# Exploring the interface between a minibinder and a bacterial GFA family protein

The target is a bacterial protein of the GFA family, or possibly one domain of it.

Target sequence: MSAKAYHGSCHCQKVRFTANLDFSKGTGRCNCTFCTKVRNWSAQTTPDQFKLLTGEESLSDYSKSGIQNFKIGDQMAPYSNHHMFCKSCGVRLFSIGNIPEIGGDYVSISIPALDDVDFKEAMAAPLRYMNGKDDDWFHMPTFTAHL

Starting minibinder, 94 residues: GKEEDAKKLFKEIAKKSKAKDPDKLTYKEFRKESQIMMKYLRKNGVSILDKIRMFMFFRQKLNENGVLTPEDLVEALEGFGVGEYAPDIEKVIQ

The predicted pose of the binder on its target:
């Protein structure tokens, strides 16, 4: 399957974007504290497949907590992850991440922020449950009913 | 298969990064030549999500053990979305 274009927005409609997504590549849900609090359900794309249409001035950037805890041996990891919210209505819309070892920048789209997605199709795609809470990325979490 | 590919990838990364132990990669050694792995994953059609999962697994192993081993790469290729798509490994490591 190839990617399709989707439109997303916050609840108050101030922030609008497009993203090309291929749900057959999988969607993700993580049990870490941040992802649990925002009910993260995401699909990923590259920056050249994402376009912010309106509302840059309404975006709030939360980036302080996740990356700072990522050590690898005695080195701090050169990662970044910027969670973008509408500062007017509070909806989390997407994240801009960077992991150099996997090719650099990516955009993680909140699937619930999409206005023209068929949720049955998105739910039928391969789903990756991630155990960020225990920092155990090989095993699925033992409890996922709340994700 | 994926086990053979993982072992070849590990050897090539260790060679190109000039690893002190050919069977144990430090983070610095792995990072120096991580593009070899990325090329393999791209040619295998591995999703961004599975690349993220795989890298976080490598981080976990590095933090637990101080190094990555060939078996860590075997587990990664078998467990993180490197399905039936097998690229030509020789084109990757050239």
């Amino acid at each position: 399957m190839s990617a399709k274009a989707y439109h997303g927005s916050c609840h108050c409609q101030k922030v609008r974007f497009t993203a090309n997504l291929d749900f057959s590549k999988g969607t993700g849900r993580c049990n870490c504290t941040f992802c649990t609090k925002v009910r993260n359900w995401s699909a990923q794309t590259t920056p050249d497949q994402f376009k912010l249409l309106t509302g840059e001035e309404s975006l709030s950037d939360y980036s302080k907590s996740g990356i700072q805890n990522f050590k690898i041996g005695d080195q701090m990891a050169p990662y970044s992850n910027h969670h973008m919210f509408c500062k007017s209505c509070g909806v989390r819309l997407f994240s801009i991440g960077n992991i150099p070892e996997i090719g650099g920048d990516y955009v993680s789209i909140s699937i619930p922020a999409l206005d023209d997605v068929d949720f049955k199709e998105a739910m039928a795609a391969p789903l990756r449950y991630m155990n960020g809470k225990d920092d155990d990325w090989f095993h699925m979490p033992t409890f996922t009913a709340h994700l | 298969g994926k086990e053979e590919d993982a072992k070849k990838l590990f050897k090539e990364i260790a060679k190109k990064s000039k690893a002190k132990d050919p069977d144990k990669l430090t983070y610095k050694e792995f990072r120096k030549e991580s593009q070899i792995m990325m090329k393999y994953l791209r040619k295998n059609g591995v999703s961004i999500l599975d690349k993220i999962r795989m890298f976080m697994f490598f981080r976990q192993k590095l933090n637990e053990n101080g190094v990555l081993t060939p078996e860590d790469l075997v587990e990664a290729l078998e467990g993180f979305g490197v399905g039936e798509y097998a690229p030509d490994i020789e084109k990757v490591i050239q």

The site is built mainly from strands and loops. There the target presents hydrophobic side chains, including F70, I72, I99, I102, W137 and F138, alongside the charged K25, E101, R128 and D135. The binder meets them with its third helix, supported by its second and fourth.

All structures here are computed, and each change in binding reflects how a structure prediction model rates the interface, with nothing measured. Each design is made from the template, meaning the best design so far, and compared with it. The starting minibinder is the first template.

## Design 1: S47->D/M56->V

Binder S47, in a loop, hydrogen bonds to the backbone of target K25, while M56 in helix 3 rests against target F70 and W137. For this binder, the pair is predicted to hinder binding severely.

D47 trades the hydrogen bond for a salt bridge with target R128, and V56 keeps W137 but loses F70. Short, beta-branched valine may suit this helical position poorly, though either change could be responsible.

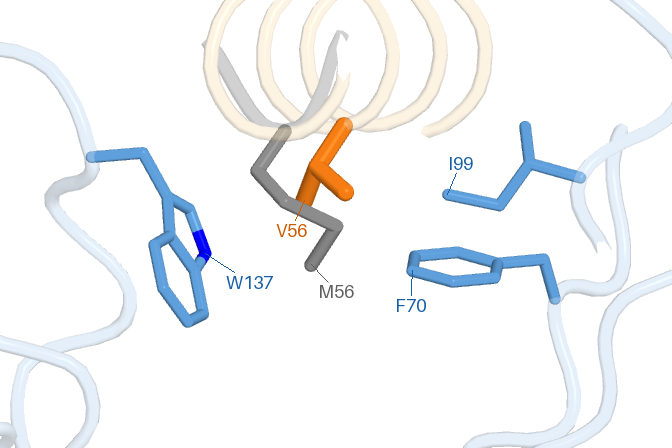
M56->V near target F70, I99 and W137, with the old side chain gray, the new one orange and target residues blue. Here and below, any dashes link polar atoms that lie close in one sampled model; only those that persist from model to model count as bonds in the text.

## Design 2: Y27->A/E75->P/F80->Y

Binder Y27 in helix 2 contacts target I72 and Q75 and hydrogen bonds to E101. In helix 4, E75 grazes target F138, and F80 lies against target W137 and F138. Relative to the template, this design is expected to bind worse.

A27 only brushes I72, P75 meets F138, and Y80 exchanges aromatic packing for a hydrogen bond to the W137 backbone. Lost packing could explain the decline, as could proline's tendency to disrupt helices.

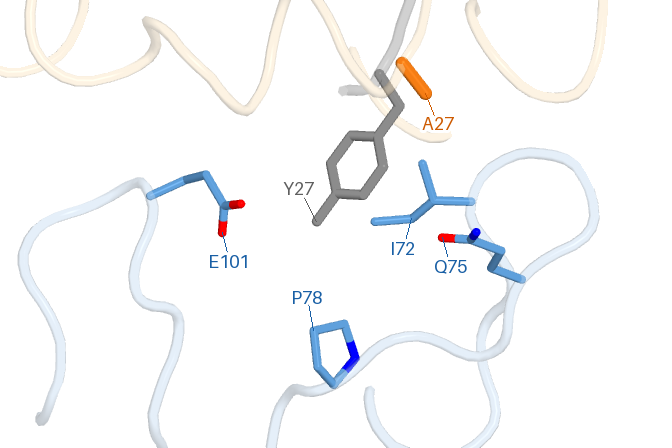
Y27->A beside target I72, Q75, P78 and E101.

## Design 3: Q35->R/R53->M

Binder Q35 has no lasting target contact, while R53 leans on target M130 and the similarly charged R128. Should the binder carry these changes, its predicted affinity will hold about steady.

R35 also stays free, and M53 preserves the packing without the charge. Since removing that charge brings no evident benefit, repulsion from R128 seems a minor burden.

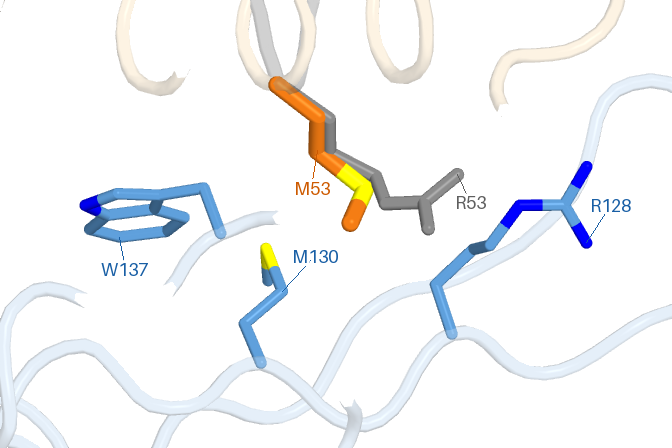
R53->M with target R128, M130 and W137.

## Design 4: F57->Y/L62->F

In the binder's third helix, F57 touches target F138 and L62 touches target I72. These changes within the binding region have a roughly neutral influence on modelled binding.

Y57 still meets F138, whereas F62 hardly reaches I72. The retained aromatic ring probably does the same job at 57, and close packing at 62 appears dispensable here.

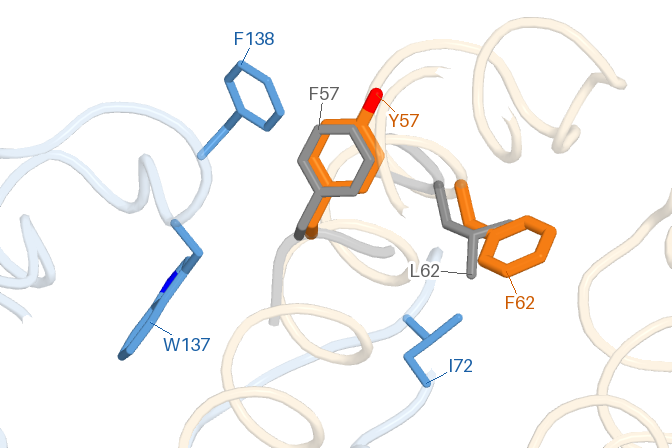
F57->Y/L62->F with target I72, W137 and F138.

## Design 5: Y27->W/S34->N/S47->A

Binder Y27 and S34 both contact target E101, the tyrosine with a hydrogen bond, and S47 bonds to the backbone of target K25. In comparison to the template, this design shows essentially no change in computed affinity.

W27 keeps the tyrosine's packing without its hydrogen bond, N34 bonds to the E101 backbone, and A47 simply rests on K25. The lost bonds may matter little, or the new one may compensate.

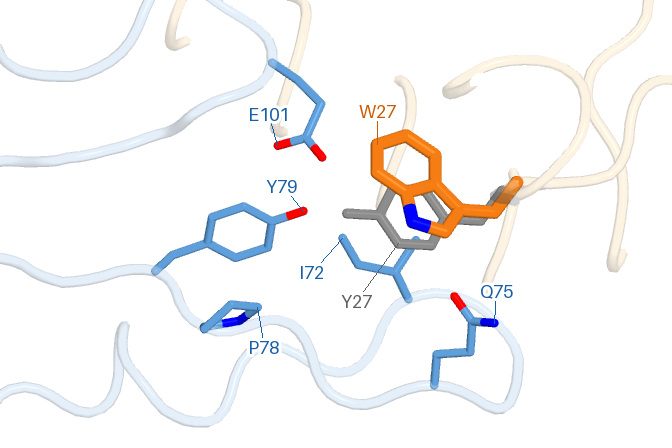
Y27->W among target I72, Q75, P78, Y79 and E101.

## Design 6: Q35->H/M38->S/S47->I

Binder Q35 makes no stable contact, M38 sits against target I102, and S47 bonds to target K25. For this binder, the combination is predicted to hinder binding.

H35 finds no partner, S38 still touches I102, and I47 meets K25 without a hydrogen bond. Alanine at 47 also lacks that bond and is tolerated, so likelier causes are serine's poorer coverage of I102 or isoleucine's bulk in the loop.

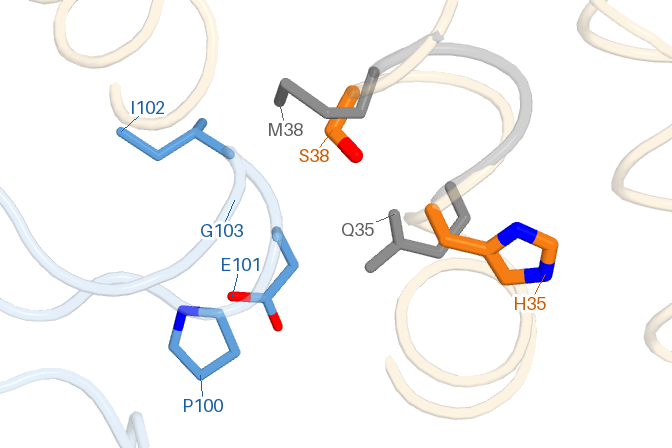
Q35->H/M38->S near target P100, E101, I102 and G103.

## Design 7: I48->L/L49->Q

At the start of helix 3, binder I48 contacts target Q44, T45 and Y106, and L49 contacts target T27, Q44, R128 and M130. Relative to the template, the modelled design probably binds worse.

L48 loses Y106. Q49 hydrogen bonds to the backbone of target T27 but gives up R128 and M130. This suggests that a new polar bond cannot replace well-fitted hydrophobic side chains here, although the two changes cannot be separated.

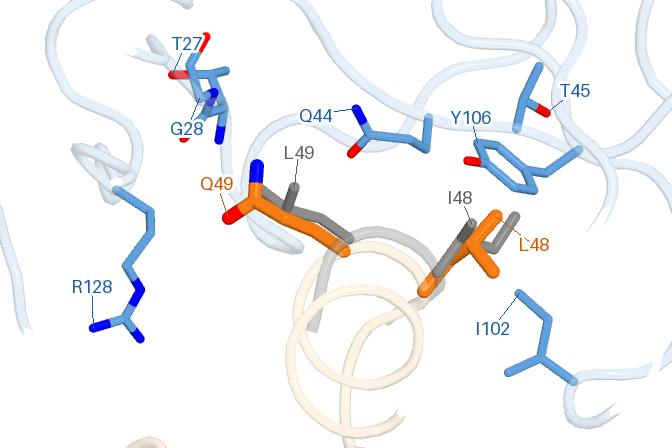
I48->L/L49->Q with target residues including T27, Q44, T45, Y106 and R128.

## Design 8: Y27->L/I52->T

Binder Y27 spans target I72, Q75 and E101, while I52 nestles against target I99 and Y106. Should the binder carry both changes, its affinity is expected to fall sharply.

The binder shifts on the target. L27 loses E101, and T52 only skims target I99 and I102. Placing a small polar group in this hydrophobic patch is plausibly costly, and the change at 27 may contribute.

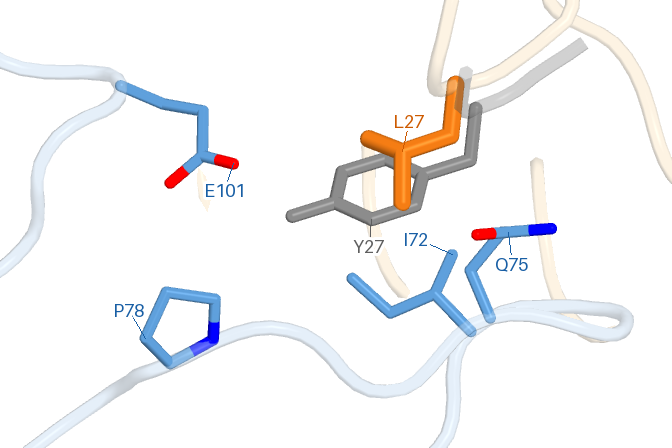
Y27->L beside target I72, Q75, P78 and E101.

## Design 9: R31->M/F80->Q

Binder R31 lies along target E101, and F80 meets the rings of target W137 and F138. Together, these changes within the binding region disfavor predicted binding.

M31 keeps E101 and adds target P100, but Q80 retains only a glancing contact with F138. Both designs that replace F80 fare worse, hinting that its aromatic packing matters, though neither changes it alone.

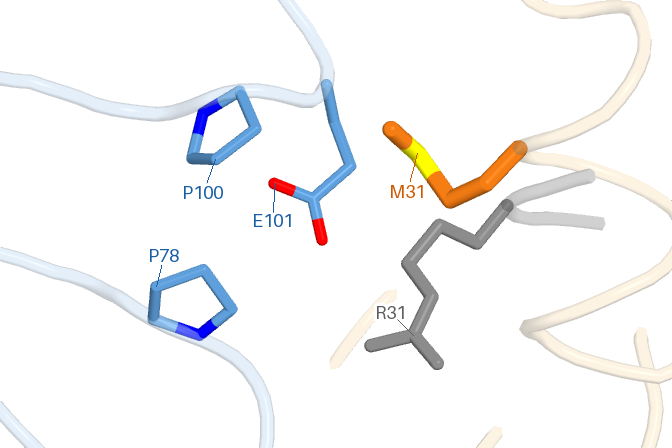
R31->M near target P78, P100 and E101.

## Design 10: S47->E/M56->I

Binder S47 bonds to the backbone of target K25, and M56 reaches target F70 and W137. In comparison to the template, the binder carrying this pair shows a large loss of computed affinity.

E47 touches K25 without the bond, and I56 contacts only W137. As in design 1, an acid at 47 accompanies a beta-branched residue at 56, so either feature, or both, may be at fault.

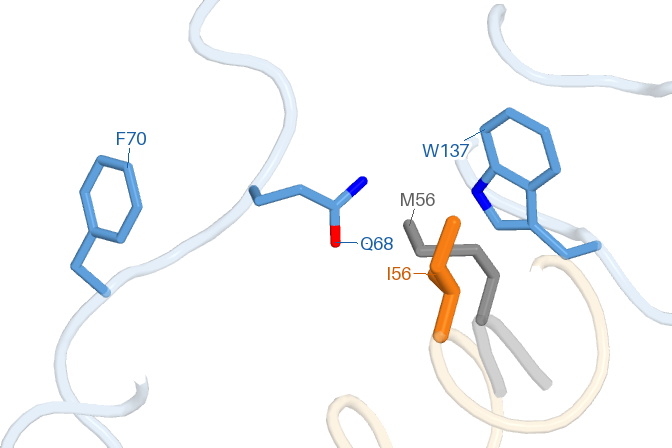
M56->I with target Q68, F70 and W137.

## Design 11: Q35->M/K51->L/P87->A

Binder K51 rests on target I102, while Q35 in helix 2 and P87 in helix 5 have no regular target partner. For this binder, the three changes are predicted to help binding, and all carry forward into the new template.

M35 now reaches target E101, L51 keeps I102, and A87 still lacks a partner. Binder R42 and R53 gain hydrogen bonds to the target backbone at I102 and W137, respectively. Leucine is plausibly a better neighbor for hydrophobic I102 than lysine, but the credit belongs to the set.

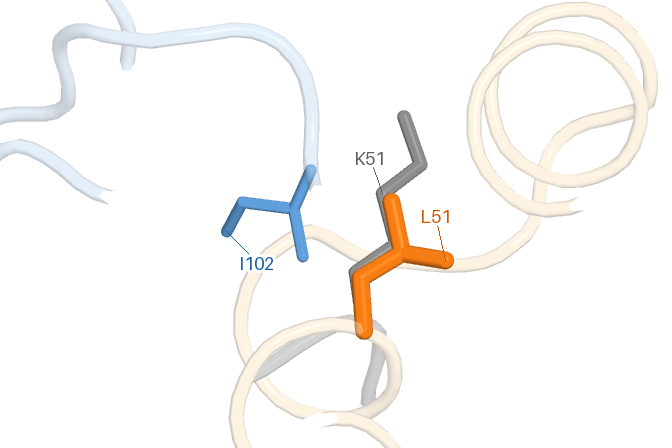
K51->L next to target I102.

## Design 12: I48->M/R53->K/G79->H

In the new template, I48 contacts target Q44, T45 and Y106. R53 meets target M130 and W137, bonding to the latter's backbone, and G79 grazes target F138. Relative to this template, the design is expected to bind far worse.

M48 swaps T45 for target I102, K53 keeps its packing but loses the hydrogen bond, and H79 settles against F138. Together with design 7, this hints that isoleucine's shape matters at 48, although the other changes remain suspects.

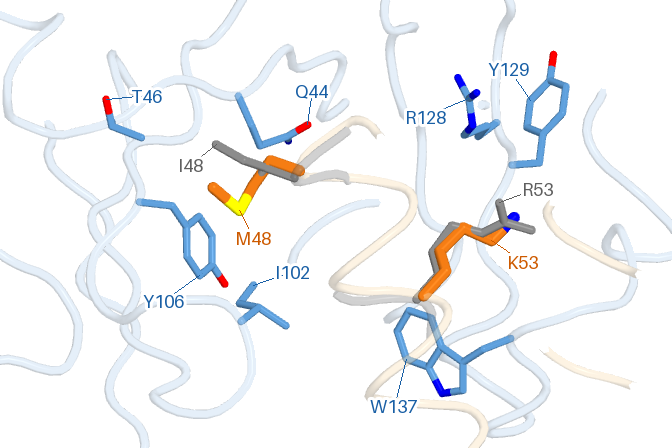
I48->M/R53->K with target residues including Q44, I102, Y106, R128 and W137.

## Design 13: M35->F/D50->T/I52->V

Binder M35 touches target E101, D50 forms a salt bridge with target R128, and I52 contacts target I99, I102 and Y106. Should the binder carry these changes, its modelled affinity will stay about level.

F35 adds target P100, T50 lets go of R128, and V52 retains I99 and Y106. The salt bridge seems expendable. Valine resembles threonine in size, so the contrast with design 8 is consistent with a preference for nonpolar residues at 52.

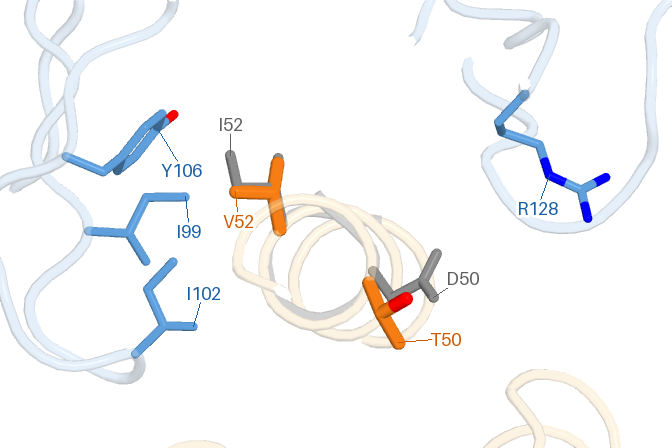
D50->T/I52->V near target I99, I102, Y106 and R128.

## Design 14: I52->L/R53->K/N63->D

Binder I52 sits among target I99, I102 and Y106. R53 hydrogen bonds to the target backbone at W137, and N63 does so at K71 and G73. These changes within the binding region have little net influence on predicted binding.

L52 contacts W137 in place of the earlier partners, K53 touches W137 without bonding, and D63 keeps only the G73 bond. One hydrophobic contact may substitute for another at 52. Tolerance of K53 here also points toward M48 or H79 as the problem in design 12.

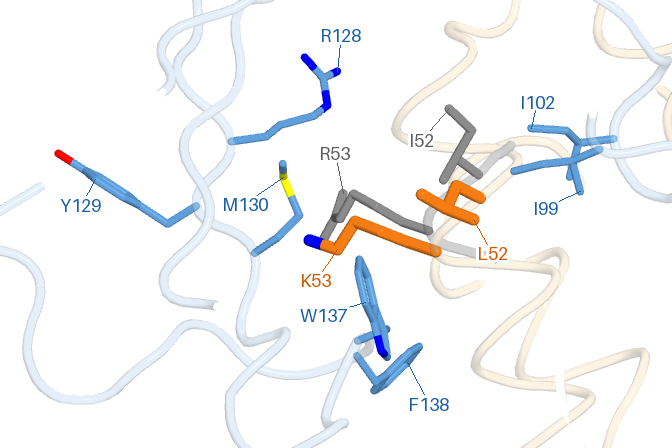
I52->L/R53->K with target residues including I99, I102, M130 and W137.

## Design 15: R31->K/M35->S/R42->T

Along helix 2, binder R31 forms a salt bridge with target E101, M35 touches the same glutamate, and R42 bonds to the backbone of target I102. In comparison to the template, this design shows no appreciable change in predicted affinity.

K31 touches E101 without the bridge, S35 makes only faint contact, and T42 disengages. Binder Y27 regains packing against E101, which may compensate. Tolerance of serine also suggests that M35 is not essential to the gain in design 11.

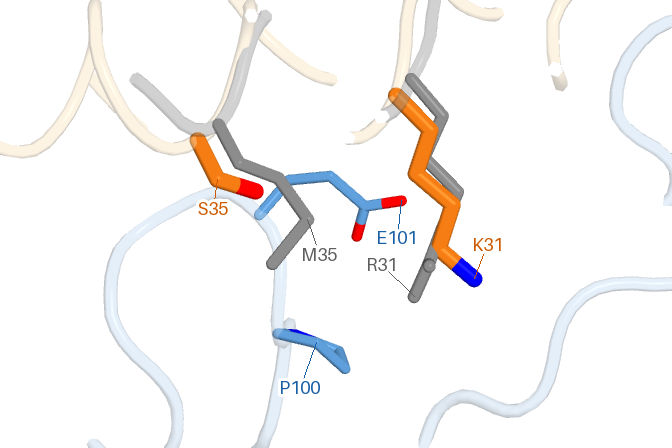
R31->K/M35->S beside target P100 and E101.

## Design 16: Y27->E/M56->H

Binder Y27 contacts target I72, Q75 and A77 and bonds to E101, while M56 in this template rests on target W137. For this binder, the pair is computed to be roughly binding-neutral.

E27 keeps I72 but brings its negative charge near E101, and H56 meets both target F70 and W137. Histidine's ring may suit these aromatic neighbors and offset a cost at 27, or position 27 may simply be permissive.

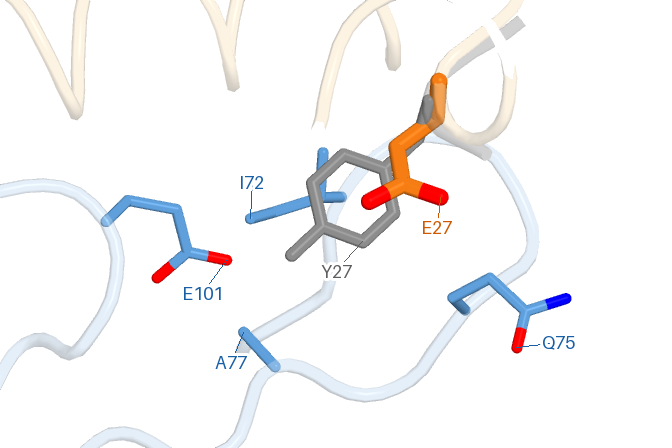
Y27->E with target I72, Q75, A77 and E101.

## Design 17: D50->Y/R53->G

Binder D50 pairs with the charge of target R128, and R53 contacts target M130 and W137. Relative to the template, the modelled design probably binds about the same.

Y50 replaces the salt bridge with packing against R128, and G53 scarcely meets W137. The contacts do not clearly explain why removing a whole side chain costs so little, but the result fits the earlier tolerance at both positions.

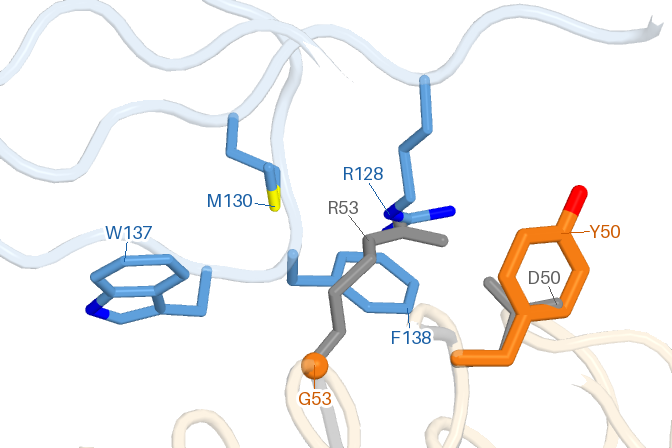
D50->Y/R53->G near target R128, M130, W137 and F138.

## Design 18: I52->F/L62->I

Binder I52 contacts target I99, I102 and Y106, and L62 touches target I72. Should the binder carry both changes, its predicted affinity will rise substantially. Both are kept in the new template.

F52 retains I99 and exchanges I102 and Y106 for target F70 and W137, while I62 stays on I72. Binder R42 also gains a hydrogen bond to the backbone of target D105. A larger ring bridging the target's aromatic residues is the likeliest explanation, though neither change is tested alone.

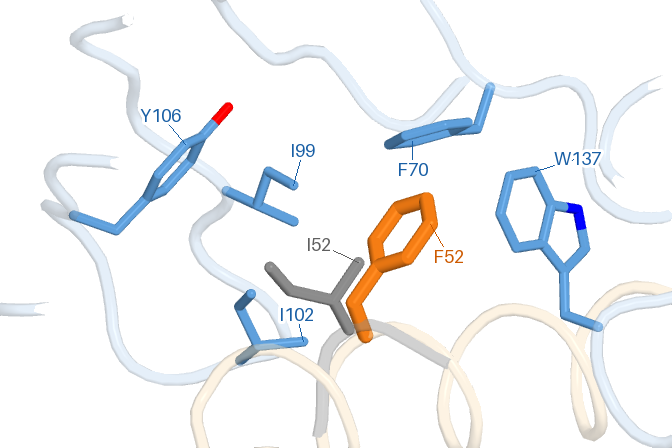
I52->F among target F70, I99, I102, Y106 and W137.

## The final design: Q35->M/K51->L/I52->F/L62->I/P87->A

Design 18, which inherits the changes of design 11, is the best overall. Its interface is modelled with confidence, and it is predicted to bind far better than the starting minibinder.

Final sequence: GKEEDAKKLFKEIAKKSKAKDPDKLTYKEFRKESMIMMKYLRKNGVSILDLFRMFMFFRQKINENGVLTPEDLVEALEGFGVGEYAADIEKVIQ

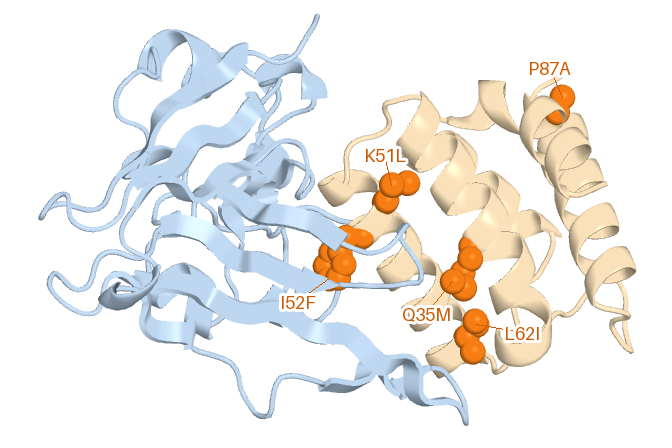
The whole final complex, with the target pale blue, the binder pale orange and side chains that differ from the start as orange spheres.

## What this target wants from a binder

The predictions favor a largely hydrophobic face on helix 3, although grouped changes make each position's role an inference. At its center, they favor phenylalanine at 52 against target F70, I99 and W137, with methionine at 56 alongside or histidine as a tolerated alternative. Around these, they favor isoleucine at 48 against target Q44, T45 and Y106, leucine at 49 against target R128 and M130, and leucine at 51 against target I102. Isoleucine at 62 covers target I72, and phenylalanine at 80 supports the interface from helix 4 at target F138.

Binder positions 35, 50 and 53 accept varied chemistry, and the salt bridges to target E101 and R128 appear individually dispensable. The predictions argue against small polar residues at 38 or 52, glutamine at 49, replacing I48 or F80, and combining an acid at 47 with a beta-branched residue at 56. Overall, they favor well-shaped hydrophobic packing over added polar bonds.